Engineer: The target is a TipAS antibiotic-recognition domain-containing protein. Its site is largely helical and rich in aromatic side chains, with glutamates and arginines among them. How does a nanobody cover that much greasy surface while satisfying the polar groups?

The target sequence is MSTEERQFTPEEEEYIRGCWDRTITKLVELFDGKTATDDPRALDTLAEHHGWIMEYWPIDFDMYIELGRFYVAFPEPYARFEAFRTGLADYVAEIVEAYARERRPQ

The starting nanobody is QVQLVESVGGLVQPGDSLRLSCAASGPTLLIKIMAWFRQVPGKEREFVSHIKRDGSTKYADSVEGRFTISRDSAKRTVYLQMNTLAPEDTAAYYCAARYIGLKMLFGLPEYQSWGQGTLVTVSS

A model of the two together, with the target as the first chain:
Amino acid sequence: MSTEERQFTPEEEEYIRGCWDRTITKLVELFDGKTATDDPRALDTLAEHHGWIMEYWPIDFDMYIELGRFYVAFPEPYARFEAFRTGLADYVAEIVEAYARERRPQ
Amino acid sequence: QVQLVESVGGLVQPGDSLRLSCAASGPTLLIKIMAWFRQVPGKEREFVSHIKRDGSTKYADSVEGRFTISRDSAKRTVYLQMNTLAPEDTAAYYCAARYIGLKMLFGLPEYQSWGQGTLVTVSS
Repeated sequence: MSTEERQFTPEEEEYIRGCWDRTITKLVELFDGKTATDDPRALDTLAEHHGWIMEYWPIDFDMYIELGRFYVAFPEPYARFEAFRTGLADYVAEIVEAYARERRPQ
Repeated sequence: QVQLVESVGGLVQPGDSLRLSCAASGPTLLIKIMAWFRQVPGKEREFVSHIKRDGSTKYADSVEGRFTISRDSAKRTVYLQMNTLAPEDTAAYYCAARYIGLKMLFGLPEYQSWGQGTLVTVSS
């Protein structure tokens, strides 16, 4: 199990950035398509994000929800989402809350 | 909004000990590293110590053996125990936090939250 504190190789950094770019691309596509924030495709996008982030920063479901809430509320990440589309940060925030309600493990 | 609040510093004599604390509010579970920095007026801010989520620690050479970083069991408060203080340790001490993914995914600086700083004066 990798520790959350290890340094990444350049190859790992490139892979992580690629995963993040794909996550962002999917969120933008959902937003542009006016996909409901509780649609399985929106929730699956967050599940996929959690899946690959877990390999590099071991965080459980509850920590992932907090991470999502933090990223859409912290000023710089919020501004980054808004730079892709006006309203994207709030749209993603709604998906995070729907994900928390509907995908919590038993 | 994560807030980092340092304890009140102090005026002490050479050889004295002092313990600083830094209390974090907000999503502390997302904090990857908590650190202490210090700054003497007119000089660059310098690294003092950090503690990572896994409990591992690091110290600047100038303080190793004299300073100890630790945290409480709830991981909300980080401490800096400063022993054998010398006039050279006089500085404003700052608590800082690094959060999961902010640098890598959003391109932010190494530490994204900072306390207001607290002054430690070691008289000569």

Analyst: The structures and binding outcomes here are all predictions, with no experimental data behind them. Numbering runs sequentially along each chain, without an antibody scheme. The binder's CDR3 makes most of the contacts, helped by CDR1 and CDR2. Mutations are always in the binder, and the residues they touch are the target's. Each candidate is compared with the working design, the best so far.

Engineer: In L29→I + Y99→L, the old leucine grazes M63 and the tyrosine rests on F70. Is it correct that this outperforms the start?

Analyst: No, it is predicted to underperform badly, with no reliable binding pose. Losing a ring beside F70 may matter, but the two mutations cannot be separated.

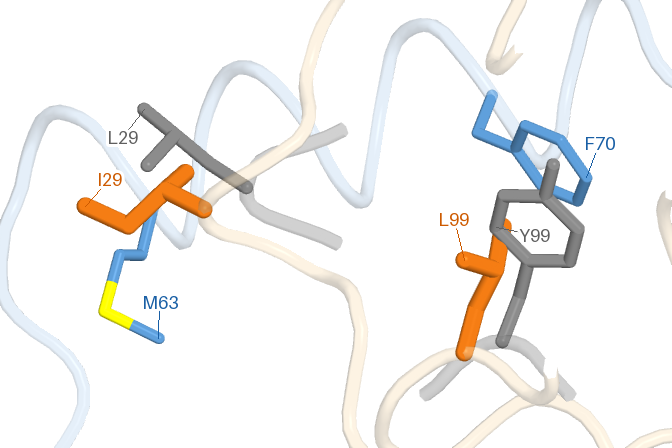
L29→I + Y99→L near M63 and F70, with old side chains gray, new ones orange and target residues blue. In every panel, a dashed line is a polar contact in that particular model; the discussion ignores those that don't recur across predictions.

Engineer: L102 lies against F70, Y71 and F74, and L108 against E76. How would you evaluate L102→I + L108→I?

Analyst: It probably falls far below the working design, and the model cannot place it confidently. Isoleucine branches closer to the backbone than leucine, which could spoil either fit.

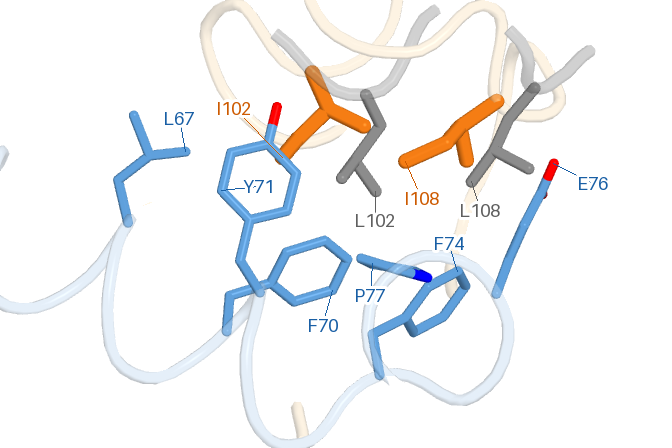
L102→I + L108→I beside F70, Y71, F74 and E76.

Engineer: How does L29→A + F106→L alter recognition? L29 brushes M63, while F106 contacts W20, Y71, P77, R80 and F81, and hydrogen-bonds to R80 through its backbone.

Analyst: Predicted recognition worsens sharply, leaving no dependable pose. Leucine is greasy too, but may not fill that pocket as a flat ring does.

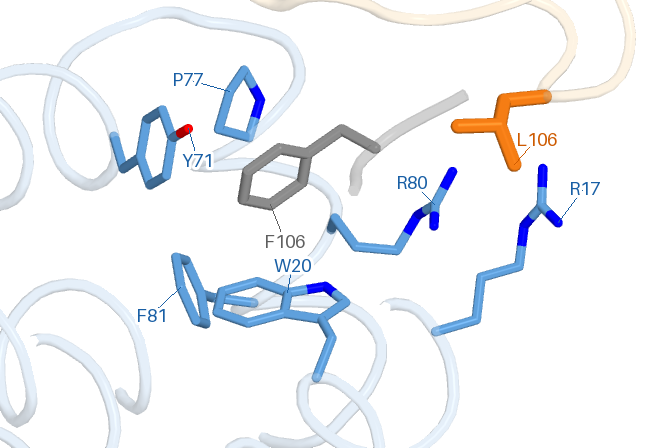
F106→L, laid onto the earlier pose, among W20, Y71, R80 and F81.

Engineer: Does Y99→S + I100→R do better? Y99 touches F70, while I100 meets W57 and L67 and makes a backbone hydrogen bond to Y71.

Analyst: No, it is expected to do far worse, and its placement is uncertain. Both mutations put polar groups against nonpolar surface, a likely cost.

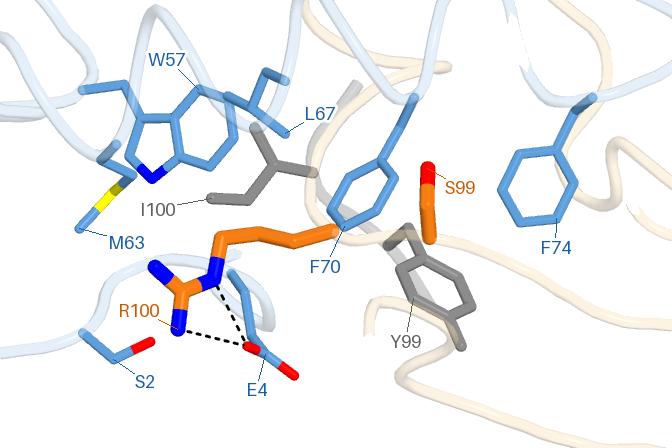
Y99→S + I100→R near W57, L67 and F70.

Engineer: Evaluate Y99→F + L105→V. Besides Y99 on F70, this involves L105, which sits against W20 and W52 with a backbone hydrogen bond to W20.

Analyst: It probably underperforms, though it keeps a pose. F99 touches F70 and F74, and the binder's L29 picks up E66. V105 still touches W20 but loses W52 and the hydrogen bond. Elsewhere P27 loses F70, M104 loses R17 and F106 loses F81. Valine may be too short, although Y99→F could contribute.

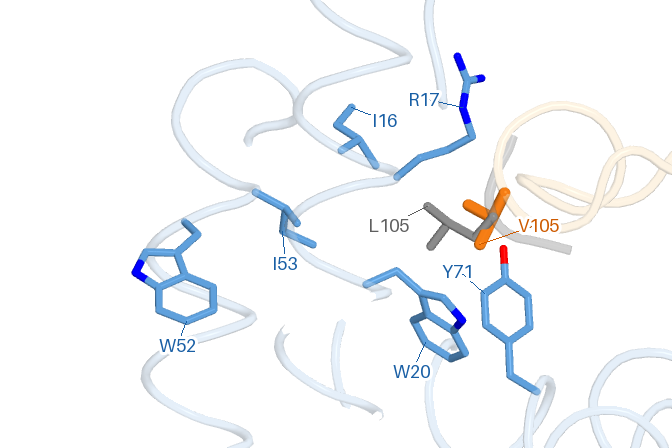
L105→V beside W20, W52 and Y71.

Engineer: What does L29→Y + L108→F do to recognition, given leucines that skim M63 and rest on E76?

Analyst: Modelled recognition deteriorates greatly, with no trustworthy pose. The rings may be too bulky, but these sparse contacts don't explain the loss.

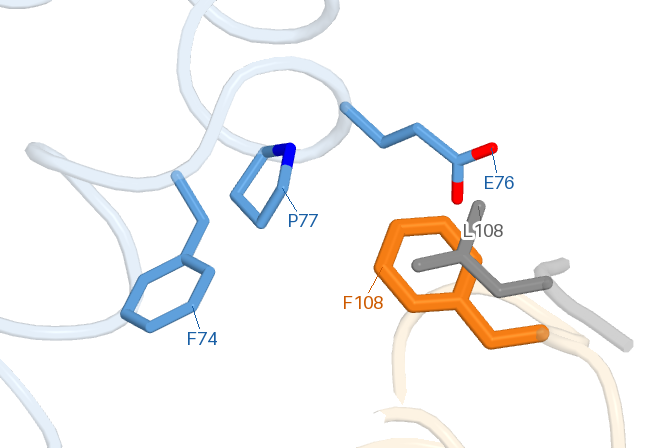
L108→F near F74, E76 and P77.

Engineer: Y99 contacts F70, and S113 only just reaches F74. Is Y99→L + S113→T an improvement?

Analyst: No, the prediction is much poorer, without a settled pose. Both candidates carrying L99 fare this way, suggesting a need for the ring, though neither isolates it.

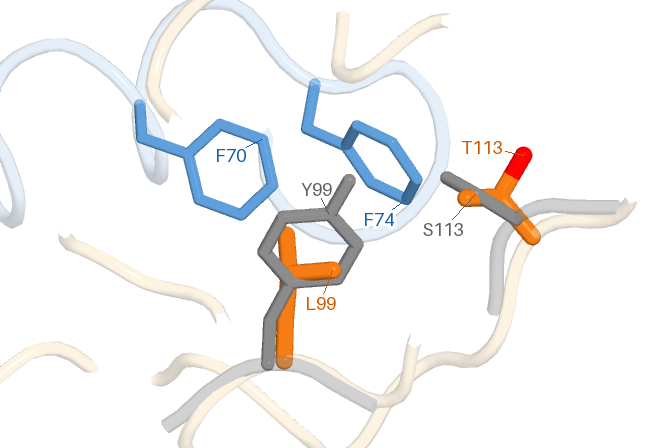
Y99→L + S113→T, laid onto the earlier pose, beside F70 and F74.

Engineer: How does F106→Y + L108→Y compare, changing the ring between W20 and F81 and the leucine on E76?

Analyst: It probably binds far less well, and no clear pose emerges. The pocket around the binder's 106 may lack room or a partner for a hydroxyl.

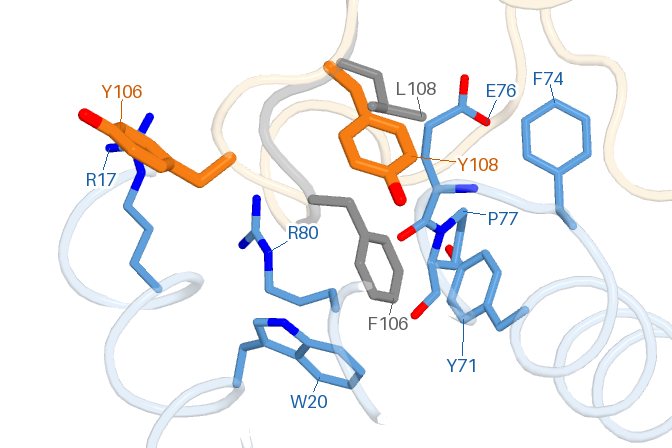
F106→Y + L108→Y, laid onto the earlier pose, near W20, E76 and R80.

Engineer: And recognition with D54→T + F106→Y? D54 hardly touches T3, and F106 occupies that same pocket.

Analyst: It is predicted to worsen steeply, again without a reliable pose. Y106 is the shared mutation, which strengthens the suspicion without proving it.

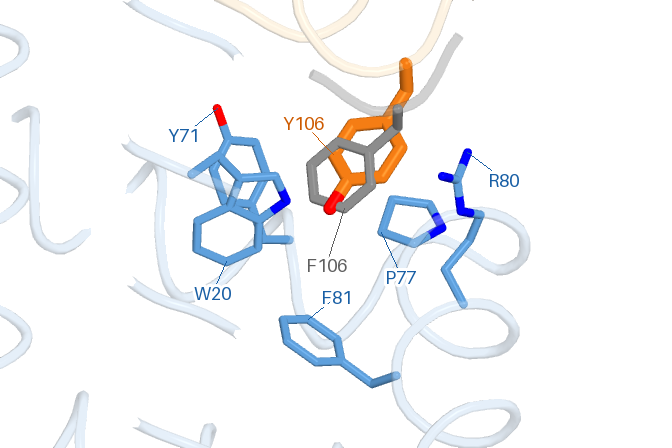
F106→Y among W20, Y71, P77, R80 and F81.

Engineer: L29 grazes M63, while L30 lies across E66, L67 and F70. Does L29→N + L30→G beat the working design?

Analyst: No, it is computed to be far weaker, with no convincing placement. Glycine removes the side chain covering that helix and may loosen CDR1.

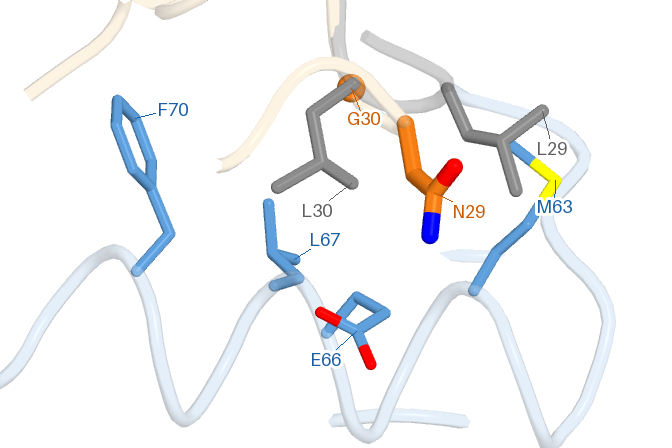
L29→N + L30→G, laid onto the earlier pose, near M63, E66, L67 and F70.

Engineer: Assess L102→Y + F106→N, at the leucine against F70, Y71 and F74 and the phenylalanine against W20 and F81.

Analyst: It probably underperforms by a wide margin, and the pose is unresolved. Tyrosine could crowd the aromatic cluster, while asparagine could leave the pocket underfilled.

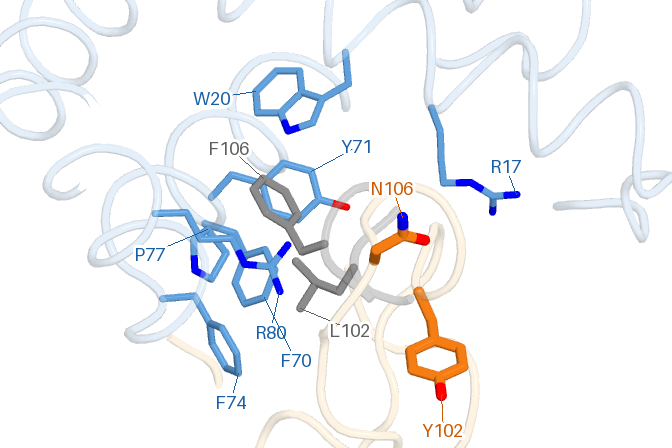
L102→Y + F106→N near W20, F70, Y71 and F74.

Engineer: How does L29→F + L102→I change recognition? L29 brushes M63, and L102 nestles among those three rings.

Analyst: Expected recognition drops heavily, with no firm pose. Every replacement of L102 accompanies a large loss, so its exact shape may matter, though it never changes alone.

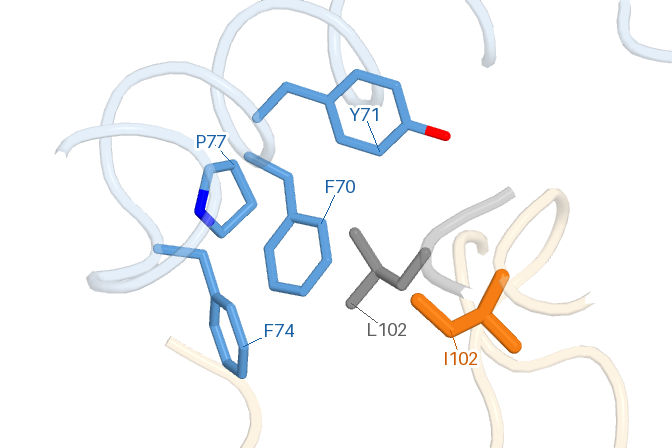
L102→I, laid onto the earlier pose, beside F70, Y71 and F74.

Engineer: M104 reaches F8, E13, I16, R17 and W57, and L108 touches E76. Does M104→K + L108→F come out ahead?

Analyst: No, it is predicted to fall far behind, and cannot be placed reliably. Lysine might pair with E13, but would bring charge near R17 and greasy residues. F108 is also a suspect.

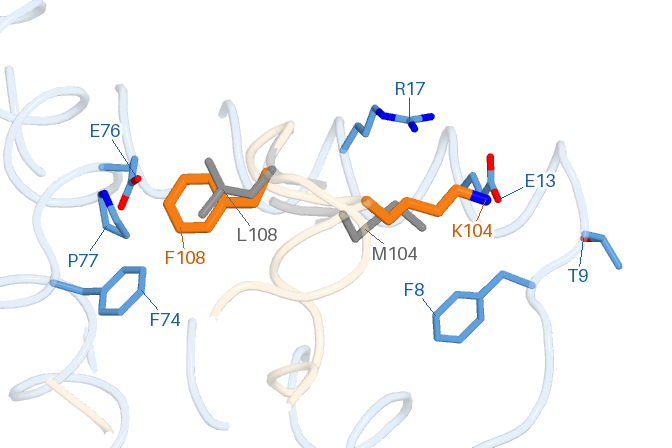
M104→K + L108→F, laid onto the earlier pose, near F8, E13, R17 and E76.

Engineer: What is your evaluation of K32→N + Q112→G? K32 lies against E5, and Q112 skims F74.

Analyst: It probably does far worse, with no credible pose. Glycine may make the base of CDR3 too flexible, but the contacts don't settle the cause.

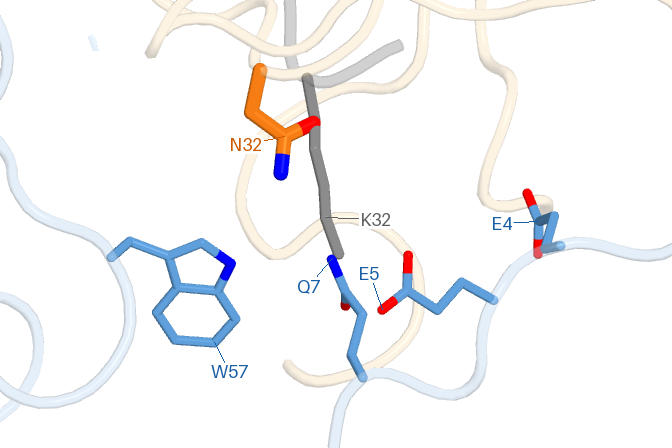
K32→N near E4, E5, Q7 and W57.

Engineer: I100 touches W57, L67 and Y71, and F106 fills its pocket by R80. What happens to recognition with I100→L + F106→R?

Analyst: It worsens greatly in the prediction, and no pose is dependable. Arginine would put a positive charge in a mostly nonpolar pocket beside the target's R80. The leucine's share is unknown.

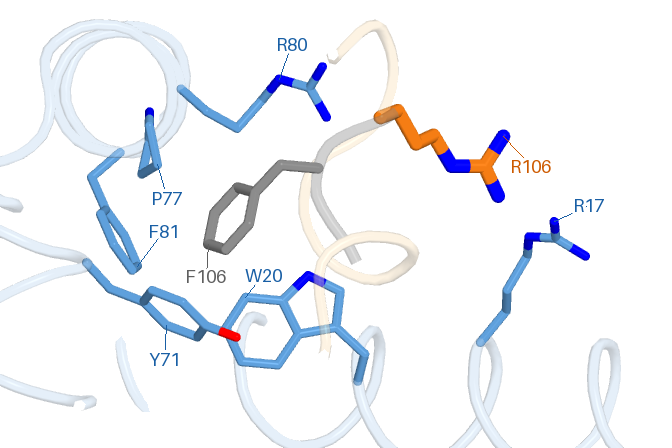
F106→R, laid onto the earlier pose, among W20, Y71, R80 and F81.

Engineer: Is L30→T + D54→N stronger? L30 covers E66, L67 and F70, while D54 grazes T3.

Analyst: No, it is modelled as much weaker, with uncertain placement. Threonine, like glycine, may be too small to cover that patch, though D54→N could matter too.

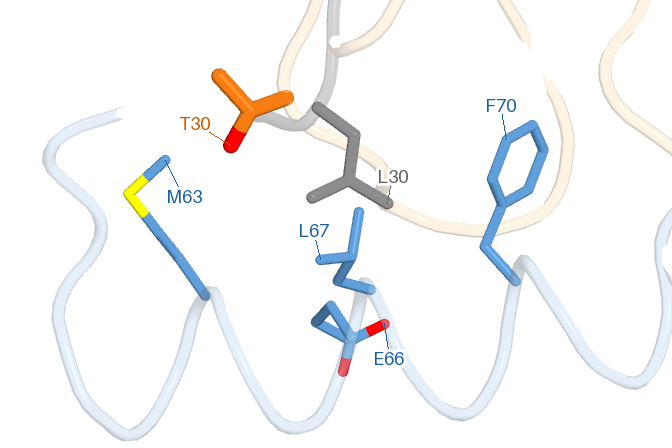
L30→T, laid onto the earlier pose, beside E66, L67 and F70.

Engineer: The binder's K32 and K52 both lie against E5. Evaluate K32→N + K52→R.

Analyst: It probably outperforms the start, and becomes the working design. The pose shifts, with N32 lightly touching Q7 and W57 and R52 holding no steady contact. The binder's R98 gains a salt bridge with E4 and a hydrogen bond to Q7, and L105 gains Y71. The benefit may come from this repositioning. K32→N also appears in a far poorer candidate, so its partner mutation seems to matter.

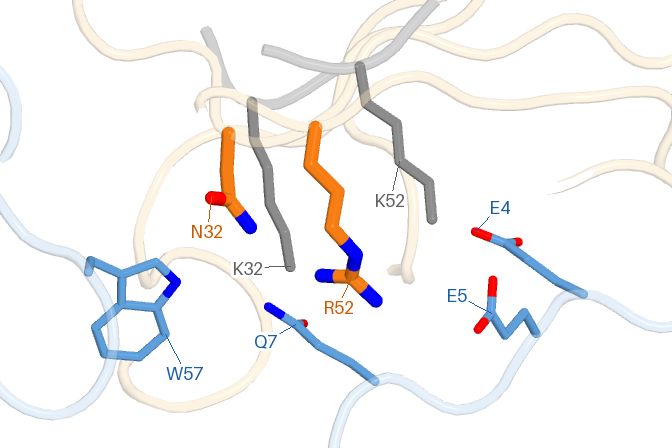
K32→N + K52→R near E4, E5, Q7 and W57.

Engineer: On that design, how does L29→K + L105→Q alter recognition? L29 grazes M63, and L105 contacts W20, W52 and Y71, with its backbone bond to W20.

Analyst: Predicted recognition improves, and both mutations are carried forward. K29 still only brushes M63. Q105 keeps leucine's contacts and adds hydrogen bonds to H49 and Y71. Glutamine seems long enough to lie against the rings while its amide finds polar partners, though K29 may contribute. Evidently the binder's 29 need not be leucine.

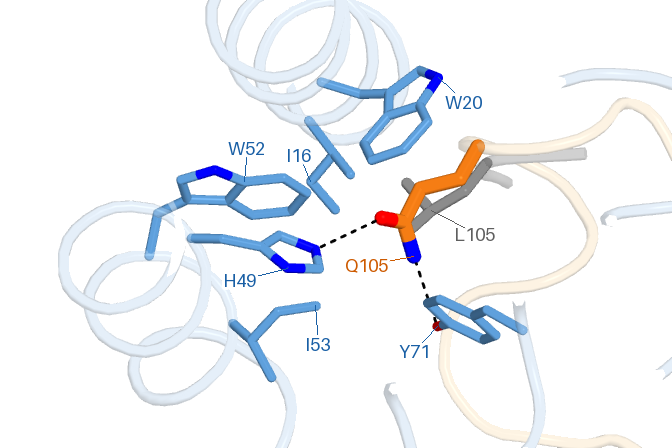
L105→Q among W20, H49, W52 and Y71.

Engineer: Which design is best overall?

Analyst: The one carrying L29→K + K32→N + K52→R + L105→Q, which is predicted to bind far better than the start and has a confidently modelled interface.

Its sequence is QVQLVESVGGLVQPGDSLRLSCAASGPTKLINIMAWFRQVPGKEREFVSHIRRDGSTKYADSVEGRFTISRDSAKRTVYLQMNTLAPEDTAAYYCAARYIGLKMQFGLPEYQSWGQGTLVTVSS

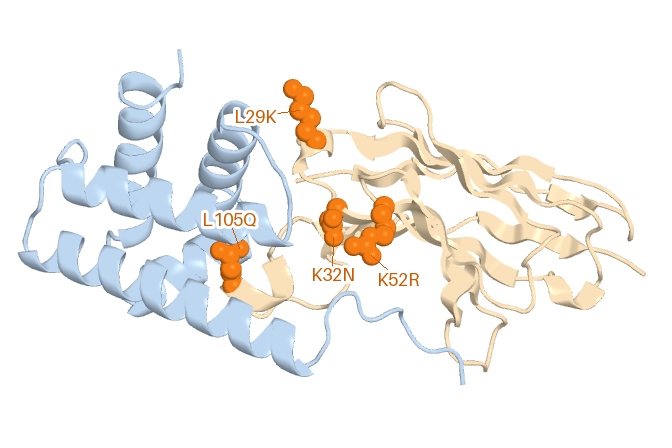
The whole final complex, with the target pale blue, the binder pale orange and side chains that differ from the start as orange spheres.

Engineer: So what does this target want from a binder?

Analyst: The predictions favor a closely fitted hydrophobic core: phenylalanine at the binder's 106 between W20 and F81, leucine at 102 against F70, Y71 and F74, isoleucine at 100 by W57 and L67, and methionine at 104 by F8 and I16. L30 and an aromatic ring at 99 cover F70, while L108 rests on E76.

They favor polar groups where partners are available. Q105 bonds to H49 and Y71, and in the final model N32 bonds to Q7, R98 to the backbone of E5, and K103 pairs with E13.

They argue against shrinking the core residues, putting charge among them, or assuming that leucine to isoleucine or phenylalanine to tyrosine is harmless. Since every mutation comes in a pair, each preference remains an inference.